# Reading an antibody interface with a DUF4145 protein, variant by variant

The antibody Fv studied here covered a largely helical surface of its target, a DUF4145 domain-containing protein. Aromatic and aliphatic side chains lay along the helices among polar ones, and neighboring loops added charged groups. All structures and binding effects described here were inferred by computation, not observed in experiments.

Target sequence: MSGELIEVLREKIRLLDRMQSHLIFSQNDVRKWWQVDAPFDRWNDQQLVSLAALKARFAELQDHLASAMNVVASIENQDTRVFTYVLNYMTQIGVLDDMGDWQKIRDLRNAATHDYTEPDAIKAQHFDQLLQQADFLYAVLYKLKQFIYLTYPESSKKS

Starting antibody: VH: EVQLVQSGAEVKKPGSSVKVSCKASGYTFTKYYISWVRQAPGQGLEWMGEILPVIDLIYYAQKFQGRVTITADESTSTAYMELSSLRSEDTAVYYCARSPVFMPGVLDYWGQGTLVTVSS VL: NFMLTQPHSVSESPGKTVTISCTRSSGNIKSSRAQWYQQRPGSAPTTVIYRNTKRASGVPDRFSGSIDSSSNSASLTISGLKTEDEADYYCQSPDFVIVTAVFGGGTKLTVL

Co-folded model of the target and the binder:
């Protein structure tokens, strides 16, 4: 029986909710002053801290979402040896519309991680995309939670 | 066939409460959200909240938090929306609509609407 | 929070094609998904398009939905326009963080 995996999954959801809260905070913090087309003056130190937190929290949420998807696929007896099979299953259950959307977001995260030496205009495009695409991760977490709530209900919650 | 049948029109005084019912048929009531949407005269659609009866999972729009109570009775396949502390601006047609869990945000079937008039 | 902006009204002749736009002010309309509802005067809304492009049961194939990711917008296109298509049309997209459904202001379609 998958009872142990269901408990692991419940703990992952608790952590995912917290990670989402942190990313939302960083997203809102940056949005207070963000202008992607602004002059190329350097960001001040506080702005750089906020942008670093945005990037790190985005990557953290995406990585832990992938882990939770893997656990769900395992509980549902899907092949998890290749992550593409996990993503395909996520489209079958409605968590994702298109596997390619997930890959585009991972590519964004990787590009933003490796942009240290890029011009500020390129970095600004990456941060602008992180701000816009954070909502994709929120939609995925919500859809995954709805599947989990319906499929693995907690005992005694029904009244 | 999926049907959502709502209770009849109501006339209420300011400060009172109204409770609108939505009886569902033609599907497994407990496994779909019932959402509530209102429309003031001549205005657009405004989402109020929803319930997933199987696990009693309820969401409220921030605007209505504290004034709206959404419930479901599984034995009668009926959802309820109660709005308290009524004001004249709460005059509207109140709709229930079904939302599939695996297509969140989609309202696929609608009730006929319930006119609530708030006047002194 | 975000807004969905629709034109207030559109009109076109029978047999022609009309497109109603819906622009989402922030977030990602494609991943959040857009829905379209038709409401005739005095009637409840009915679902026309869901999940960006899918027609609801019983909706003619002359109704279609599309997404333009570059402008963060959805469109409802009605070809072969008929007088019975005269109605208000609402786009809708969810916010999955605060858990709400956001509606556009509605578009009155007149068939001349």

Numbering is sequential along each chain and follows no antibody scheme. Antibody residues are marked VH or VL, and unmarked residues belong to the target.

In the starting model, the VH loops lay over Gln146, Phe147, Tyr149 and Leu150. CDR-L3 covered Ile24, Tyr138, Ala139 and Tyr142, while VL Arg33 and VL Arg51 formed salt bridges with Asp97. Each variant was made from, and compared with, the best design so far, called the incumbent.

## 1. VL S32N

VL Ser32, in CDR-L1, had no lasting contact with the target. With asparagine there, the variant was predicted to bind far more tightly and became the incumbent.

VL Asn32 only grazed Asp135, but its surroundings shifted. VL Asn28 exchanged a hydrogen bond to Gln133 for packing and a backbone hydrogen bond with Asp135, and VH Pro104 met Lys143. VL Lys30 lost its salt bridge to Asp101, and VL Ser31 its backbone hydrogen bond to Lys143. The benefit may have come from the loop settling around Asp135.

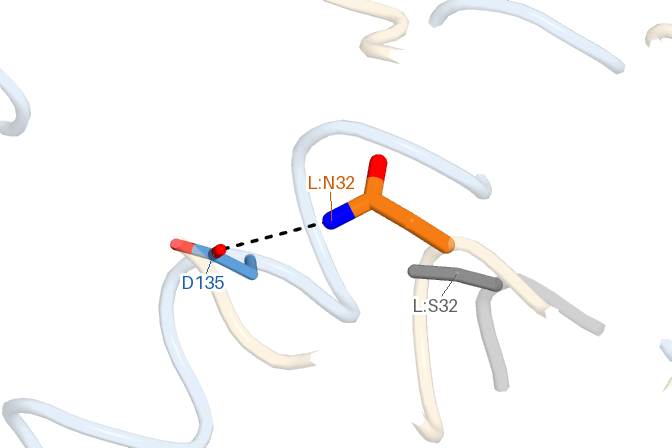
VL S32N beside Asp135, with the old side chain in gray, the new one in orange and the target in blue. Dashes in these pictures mark polar contacts in a single prediction; a bond that most other predictions lack is treated as absent in the text.

## 2. VH D56E+P104K

VH Asp56, in CDR-H2, had no regular target partner, whereas VH Pro104, in CDR-H3, rested against Tyr142 and Lys143. Replacing both was computed to be strongly unfavorable, and the incumbent stayed.

The variant could not be placed reliably on the target. Lysine may have loosened a loop constrained by proline while bringing positive charge near Lys143, although neither substitution was tested alone.

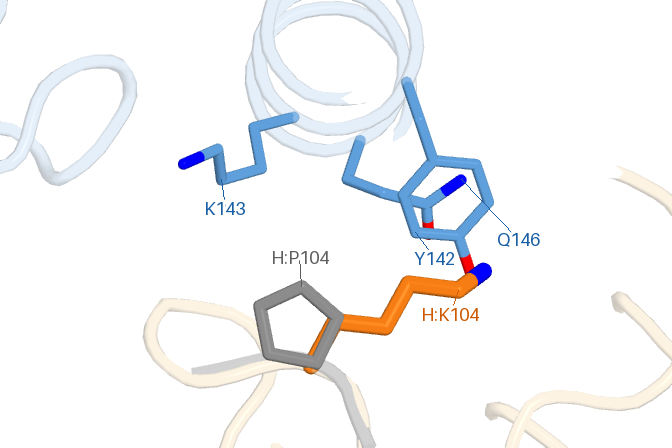
VH P104K laid onto the earlier design's pose, with Tyr142, Lys143 and Gln146.

## 3. VL F96D

The ring of VL Phe96, in CDR-L3, lay against Ala139 and Tyr142. The aspartate variant was far inferior by the score and was set aside.

No dependable binding geometry emerged. A short carboxylate offers little nonpolar surface and is costly to remove from water, so it probably made a poor cover for this patch.

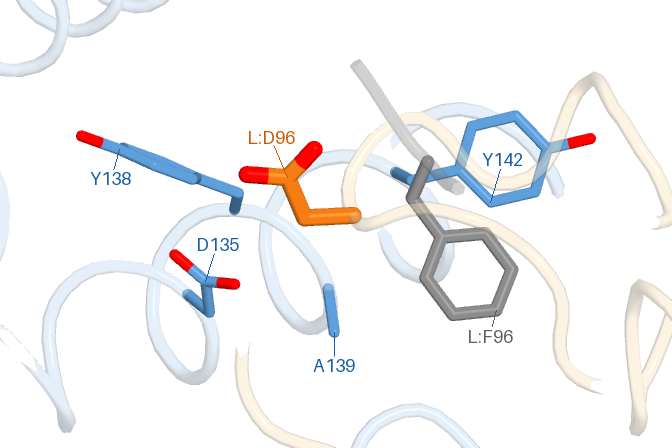
VL F96D laid onto the earlier design's pose, with Asp135, Tyr138, Ala139 and Tyr142.

## 4. VL V99Y

VL Val99, also in CDR-L3, leaned on Tyr142. With tyrosine in its place, the antibody was predicted to bind much more weakly, so valine remained.

The modelled complex was too uncertain to reveal new contacts. Because other antibody side chains already surrounded Tyr142, there may have been no room for another ring.

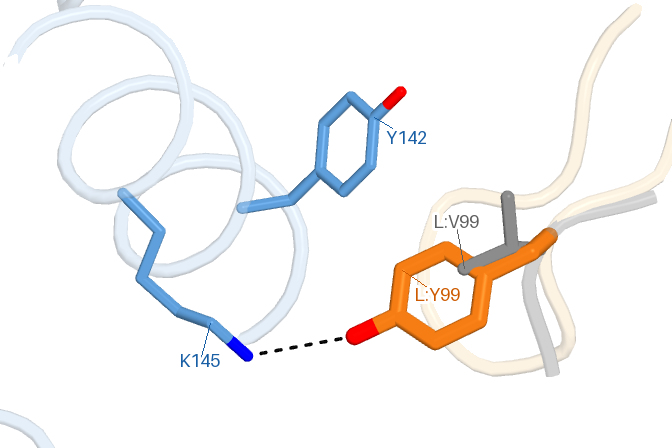
VL V99Y near Tyr142 and Lys145.

## 5. VL G27K+V97M

VL Gly27, in CDR-L1, brushed Asp135, and VL Val97, in CDR-L3, sat against Ile24 and Tyr138. Together the substitutions were computed to be highly unfavorable, and neither was kept.

Lysine near an aspartate might suggest a salt bridge, but no trustworthy pose supported one. Losing glycine's backbone freedom or replacing compact valine with a long, flexible methionine could each have been responsible.

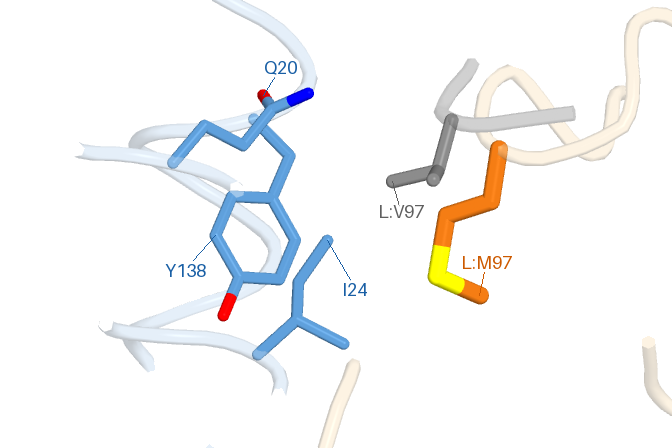
VL V97M laid onto the earlier design's pose, with Gln20, Ile24 and Tyr138.

## 6. VL F96W

This variant put tryptophan where VL Phe96 met Ala139 and Tyr142. Predicted binding was far weaker, and the incumbent was retained.

The antibody had no well-defined placement. Tryptophan preserved aromatic character, so the likelier problem was the size or shape of its fused rings.

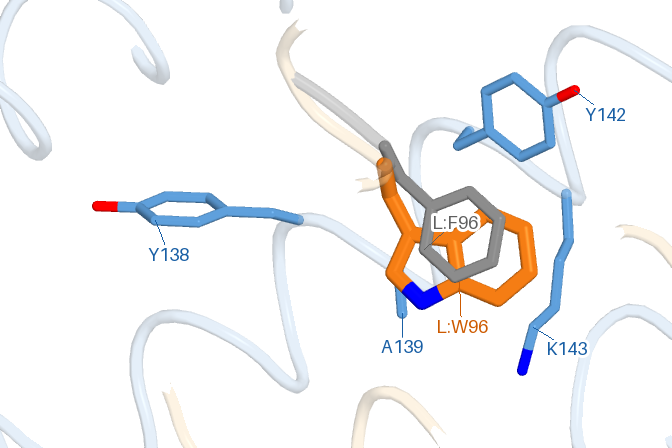
VL F96W with Tyr138, Ala139, Tyr142 and Lys143.

## 7. VH G105F

VH Gly105, in CDR-H3, made no persistent target contact. Phenylalanine there was computed to be favorable, and this variant became the incumbent, carrying VL S32N with it.

The new ring touched Tyr142 only lightly. It may have filled space at the edge of that residue or supported the loop, but so small a contact did not fully explain the gain.

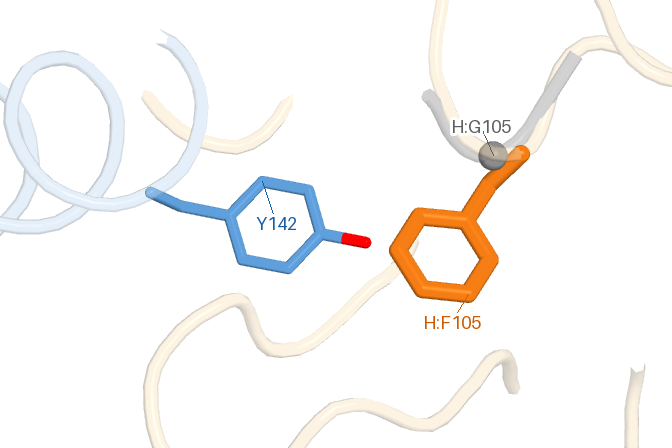
VH G105F beside Tyr142.

## 8. VL F96Y

Tyrosine added a hydroxyl to the ring of VL Phe96, which still rested on Ala139 and Tyr142. The variant was about level with the incumbent by the score, and phenylalanine stayed.

VL Tyr96 kept the same partners. Taken with the aspartate and tryptophan results, this suggested a site suited to a single six-membered ring, with a hydroxyl tolerated but unrewarded.

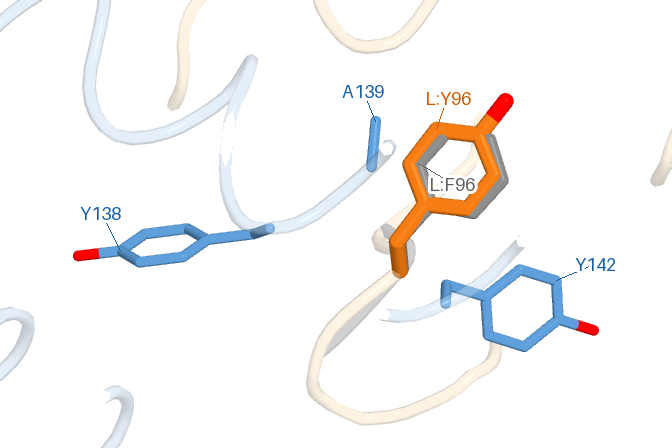
VL F96Y with Tyr138, Ala139 and Tyr142.

## 9. VH V54E

VH Val54, in CDR-H2, made glancing contact with Leu150 and Lys157. Glutamate left predicted binding essentially unchanged and was not adopted.

VH Glu54 packed against Leu150, while VH Asp56 lost a contact with Lys157. No salt bridge to the nearby lysines appeared, and the packing changes may simply have cancelled.

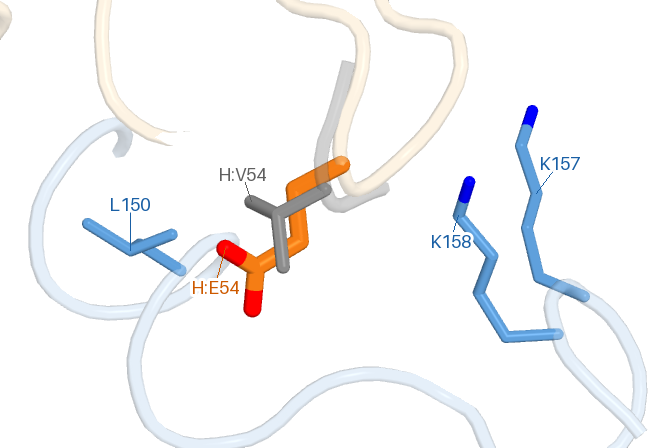
VH V54E near Leu150, Lys157 and Lys158.

## 10. VH F105V

Valine replaced VH Phe105, whose ring skimmed Tyr142. The substitution was computed to be strongly unfavorable, leaving the incumbent in place.

VH Val105 made no sustained contact with the target. Although hydrophobic, it was probably too short to reach Tyr142, and branching close to the backbone may have suited the loop poorly.

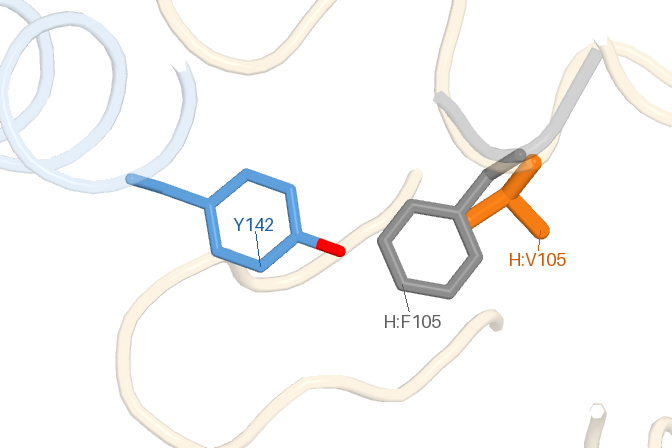
VH F105V with Tyr142.

## 11. VH F105Y

Here VH Phe105, at the edge of Tyr142, became tyrosine. By the score this variant was far inferior, and it was dropped.

VH Tyr105 still grazed Tyr142, and VH Leu57 gained packing on Tyr149, so the contacts did not explain the loss. One possibility was a hydroxyl partly buried without a hydrogen-bond partner. The same chemical change had been neutral at VL position 96, showing how much a conservative substitution depends on its setting.

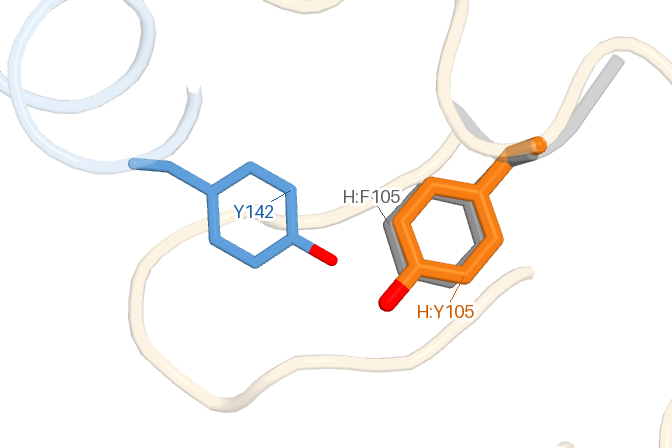
VH F105Y beside Tyr142.

## 12. VH V54Y+F105I

VH Val54 lightly touched Leu150 and Lys157, as VH Phe105 did Tyr142. The double variant was predicted to bind more weakly, and neither substitution went forward.

VH Tyr54 spread across Leu150, Pro153 and Lys158. VH Leu57 gained packing on Tyr149 and VH Val101 on Gln146, while VH Asp56 parted from Lys157. VH Ile105, like valine before it, had no steady hold on the target. Losing the phenyl ring plausibly outweighed the added packing, but the two effects were not separated.

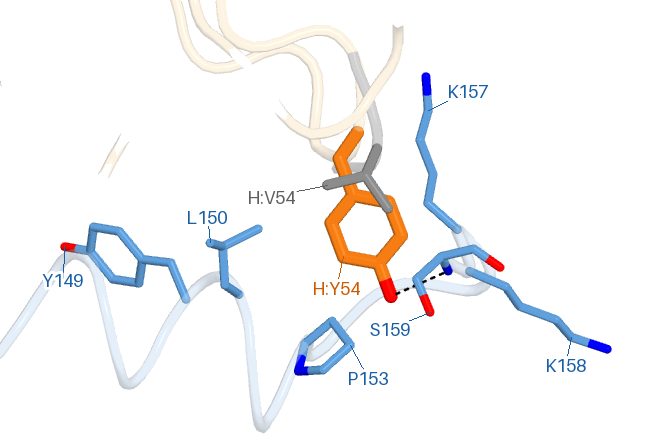
VH V54Y with Tyr149, Leu150, Pro153, Lys157 and Lys158.

## 13. VH E50F+V101Q

VH Glu50, in CDR-H2, just reached Tyr142, and VH Val101, in CDR-H3, brushed Gln146 and Leu150. This pair of substitutions was computed to be very unfavorable, so the incumbent stood.

No reliable complex was obtained. Phenylalanine might have crowded the neighborhood of Tyr142, or polar glutamine might have matched Leu150 poorly; the result could not distinguish these explanations.

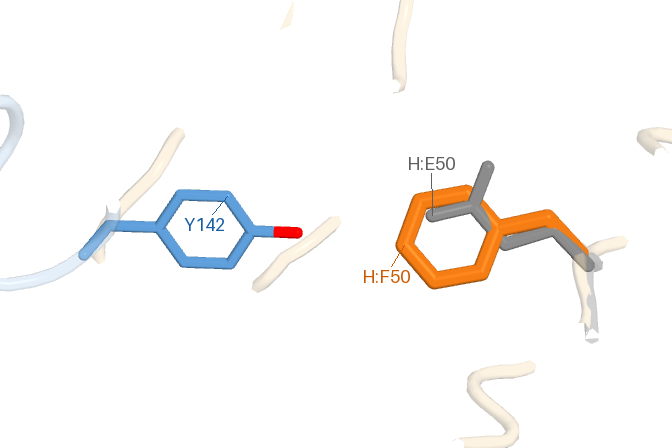
VH E50F laid onto the earlier design's pose, with Tyr142.

## 14. VH F102L + VL N32Y

VH Phe102, in CDR-H3, lay against Phe147 and Leu150, and VL Asn32 by now formed a hydrogen bond with Asp135. The variant was superior by the score and became the incumbent with both substitutions.

VH Leu102 kept the same hydrophobic partners, while VL Tyr32 both hydrogen-bonded to Asp135 and packed against it. Further packing appeared between VH Lys31 and Leu150, VH Tyr33 and Gln146, and VH Ile55 and Pro153, although VH Tyr59 lost a hydrogen bond to Gln146. The smaller leucine may have let VH settle closer, or tyrosine may have covered Asp135 better. Neither could be credited alone.

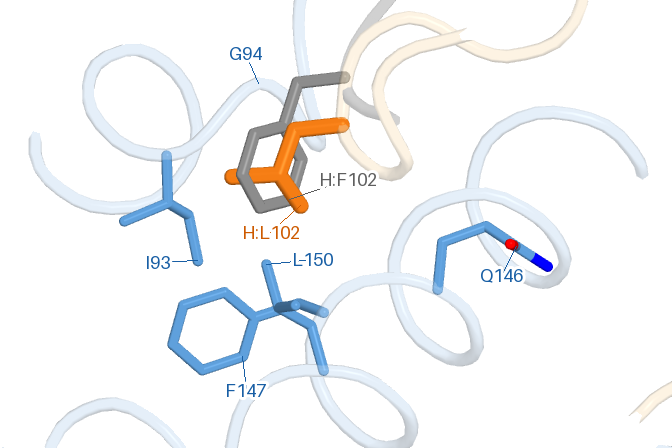
VH F102L with Ile93, Gly94, Gln146, Phe147 and Leu150.

## 15. VH E50L

Leucine replaced VH Glu50, which made only marginal contact with Tyr142. The antibody was predicted to bind much more weakly, and glutamate was kept.

Its position on the target became uncertain. Both variants with a hydrophobic residue here had now fared badly, this one without an accompanying substitution. Glutamate may therefore have supported the binding loops through polar interactions within the antibody.

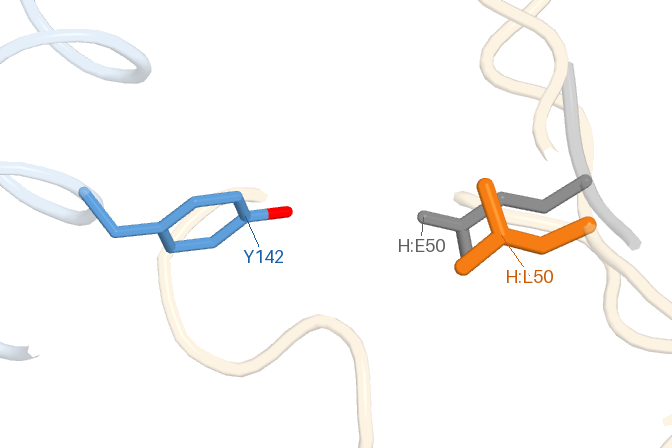
VH E50L near Tyr142.

## 16. VH I55V

VH Ile55, in CDR-H2, rested against Tyr149 and Pro153. Shortening it to valine was computed to be roughly neutral, and the incumbent was unchanged.

VH Val55 retained Pro153 but no longer packed on Tyr149. That contact was apparently dispensable, perhaps because VH Leu57 also lay near the tyrosine.

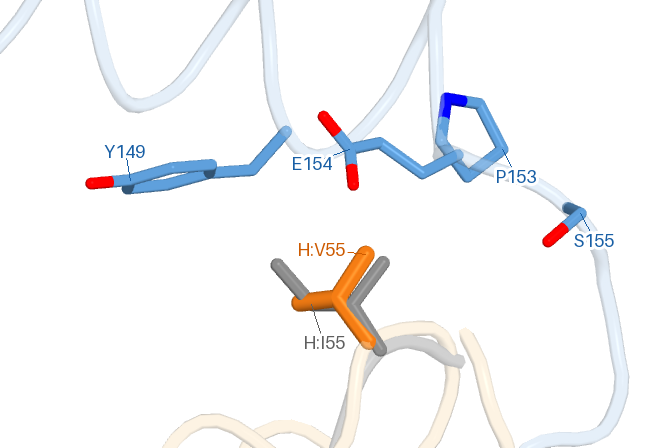
VH I55V with Tyr149, Pro153, Glu154 and Ser155.

## The resulting design and the target's preferences

The best design was variant 14, which differed from the start by VH F102L+G105F and VL S32Y, the last reached by way of asparagine. It was predicted to bind far more tightly than the starting antibody, and its interface was modelled with confidence.

Final antibody: VH: EVQLVQSGAEVKKPGSSVKVSCKASGYTFTKYYISWVRQAPGQGLEWMGEILPVIDLIYYAQKFQGRVTITADESTSTAYMELSSLRSEDTAVYYCARSPVLMPFVLDYWGQGTLVTVSS VL: NFMLTQPHSVSESPGKTVTISCTRSSGNIKSYRAQWYQQRPGSAPTTVIYRNTKRASGVPDRFSGSIDSSSNSASLTISGLKTEDEADYYCQSPDFVIVTAVFGGGTKLTVL

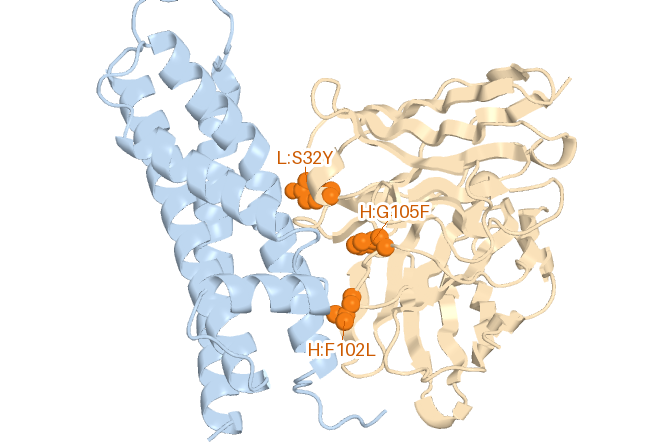
The whole final complex, with the target in pale blue, the antibody in pale orange and the side chains that differ from the start as orange spheres.

The predictions favored closely fitted nonpolar side chains around Tyr142: phenylalanine or tyrosine at VL position 96, compact VL Val99 and, of the residues tried, specifically phenylalanine at VH position 105. VH Pro104 joined this cluster, and VL Val97 covered nearby Ile24 and Tyr138, though both were changed only in pairs.

At Asp135, the preferred CDR-L1 combined hydrogen bonding with packing through VL Asn28 and VL Tyr32. Phe147 and Leu150 accepted leucine or phenylalanine at VH position 102, and VH positions 54 and 55 allowed some variation. The salt bridges from VL Arg33 and VL Arg51 to Asp97 and the hydrogen bond from VH Tyr33 to Gln146 were also present in the final model, but their importance was untested.

The predictions disfavored aspartate or tryptophan at VL position 96, a bulky ring at VL position 99, a branched aliphatic residue or ring hydroxyl at VH position 105, and hydrophobic replacements for VH Glu50. Near Tyr142, they favored a precise match of size and polarity, even for side chains that hardly touched the target.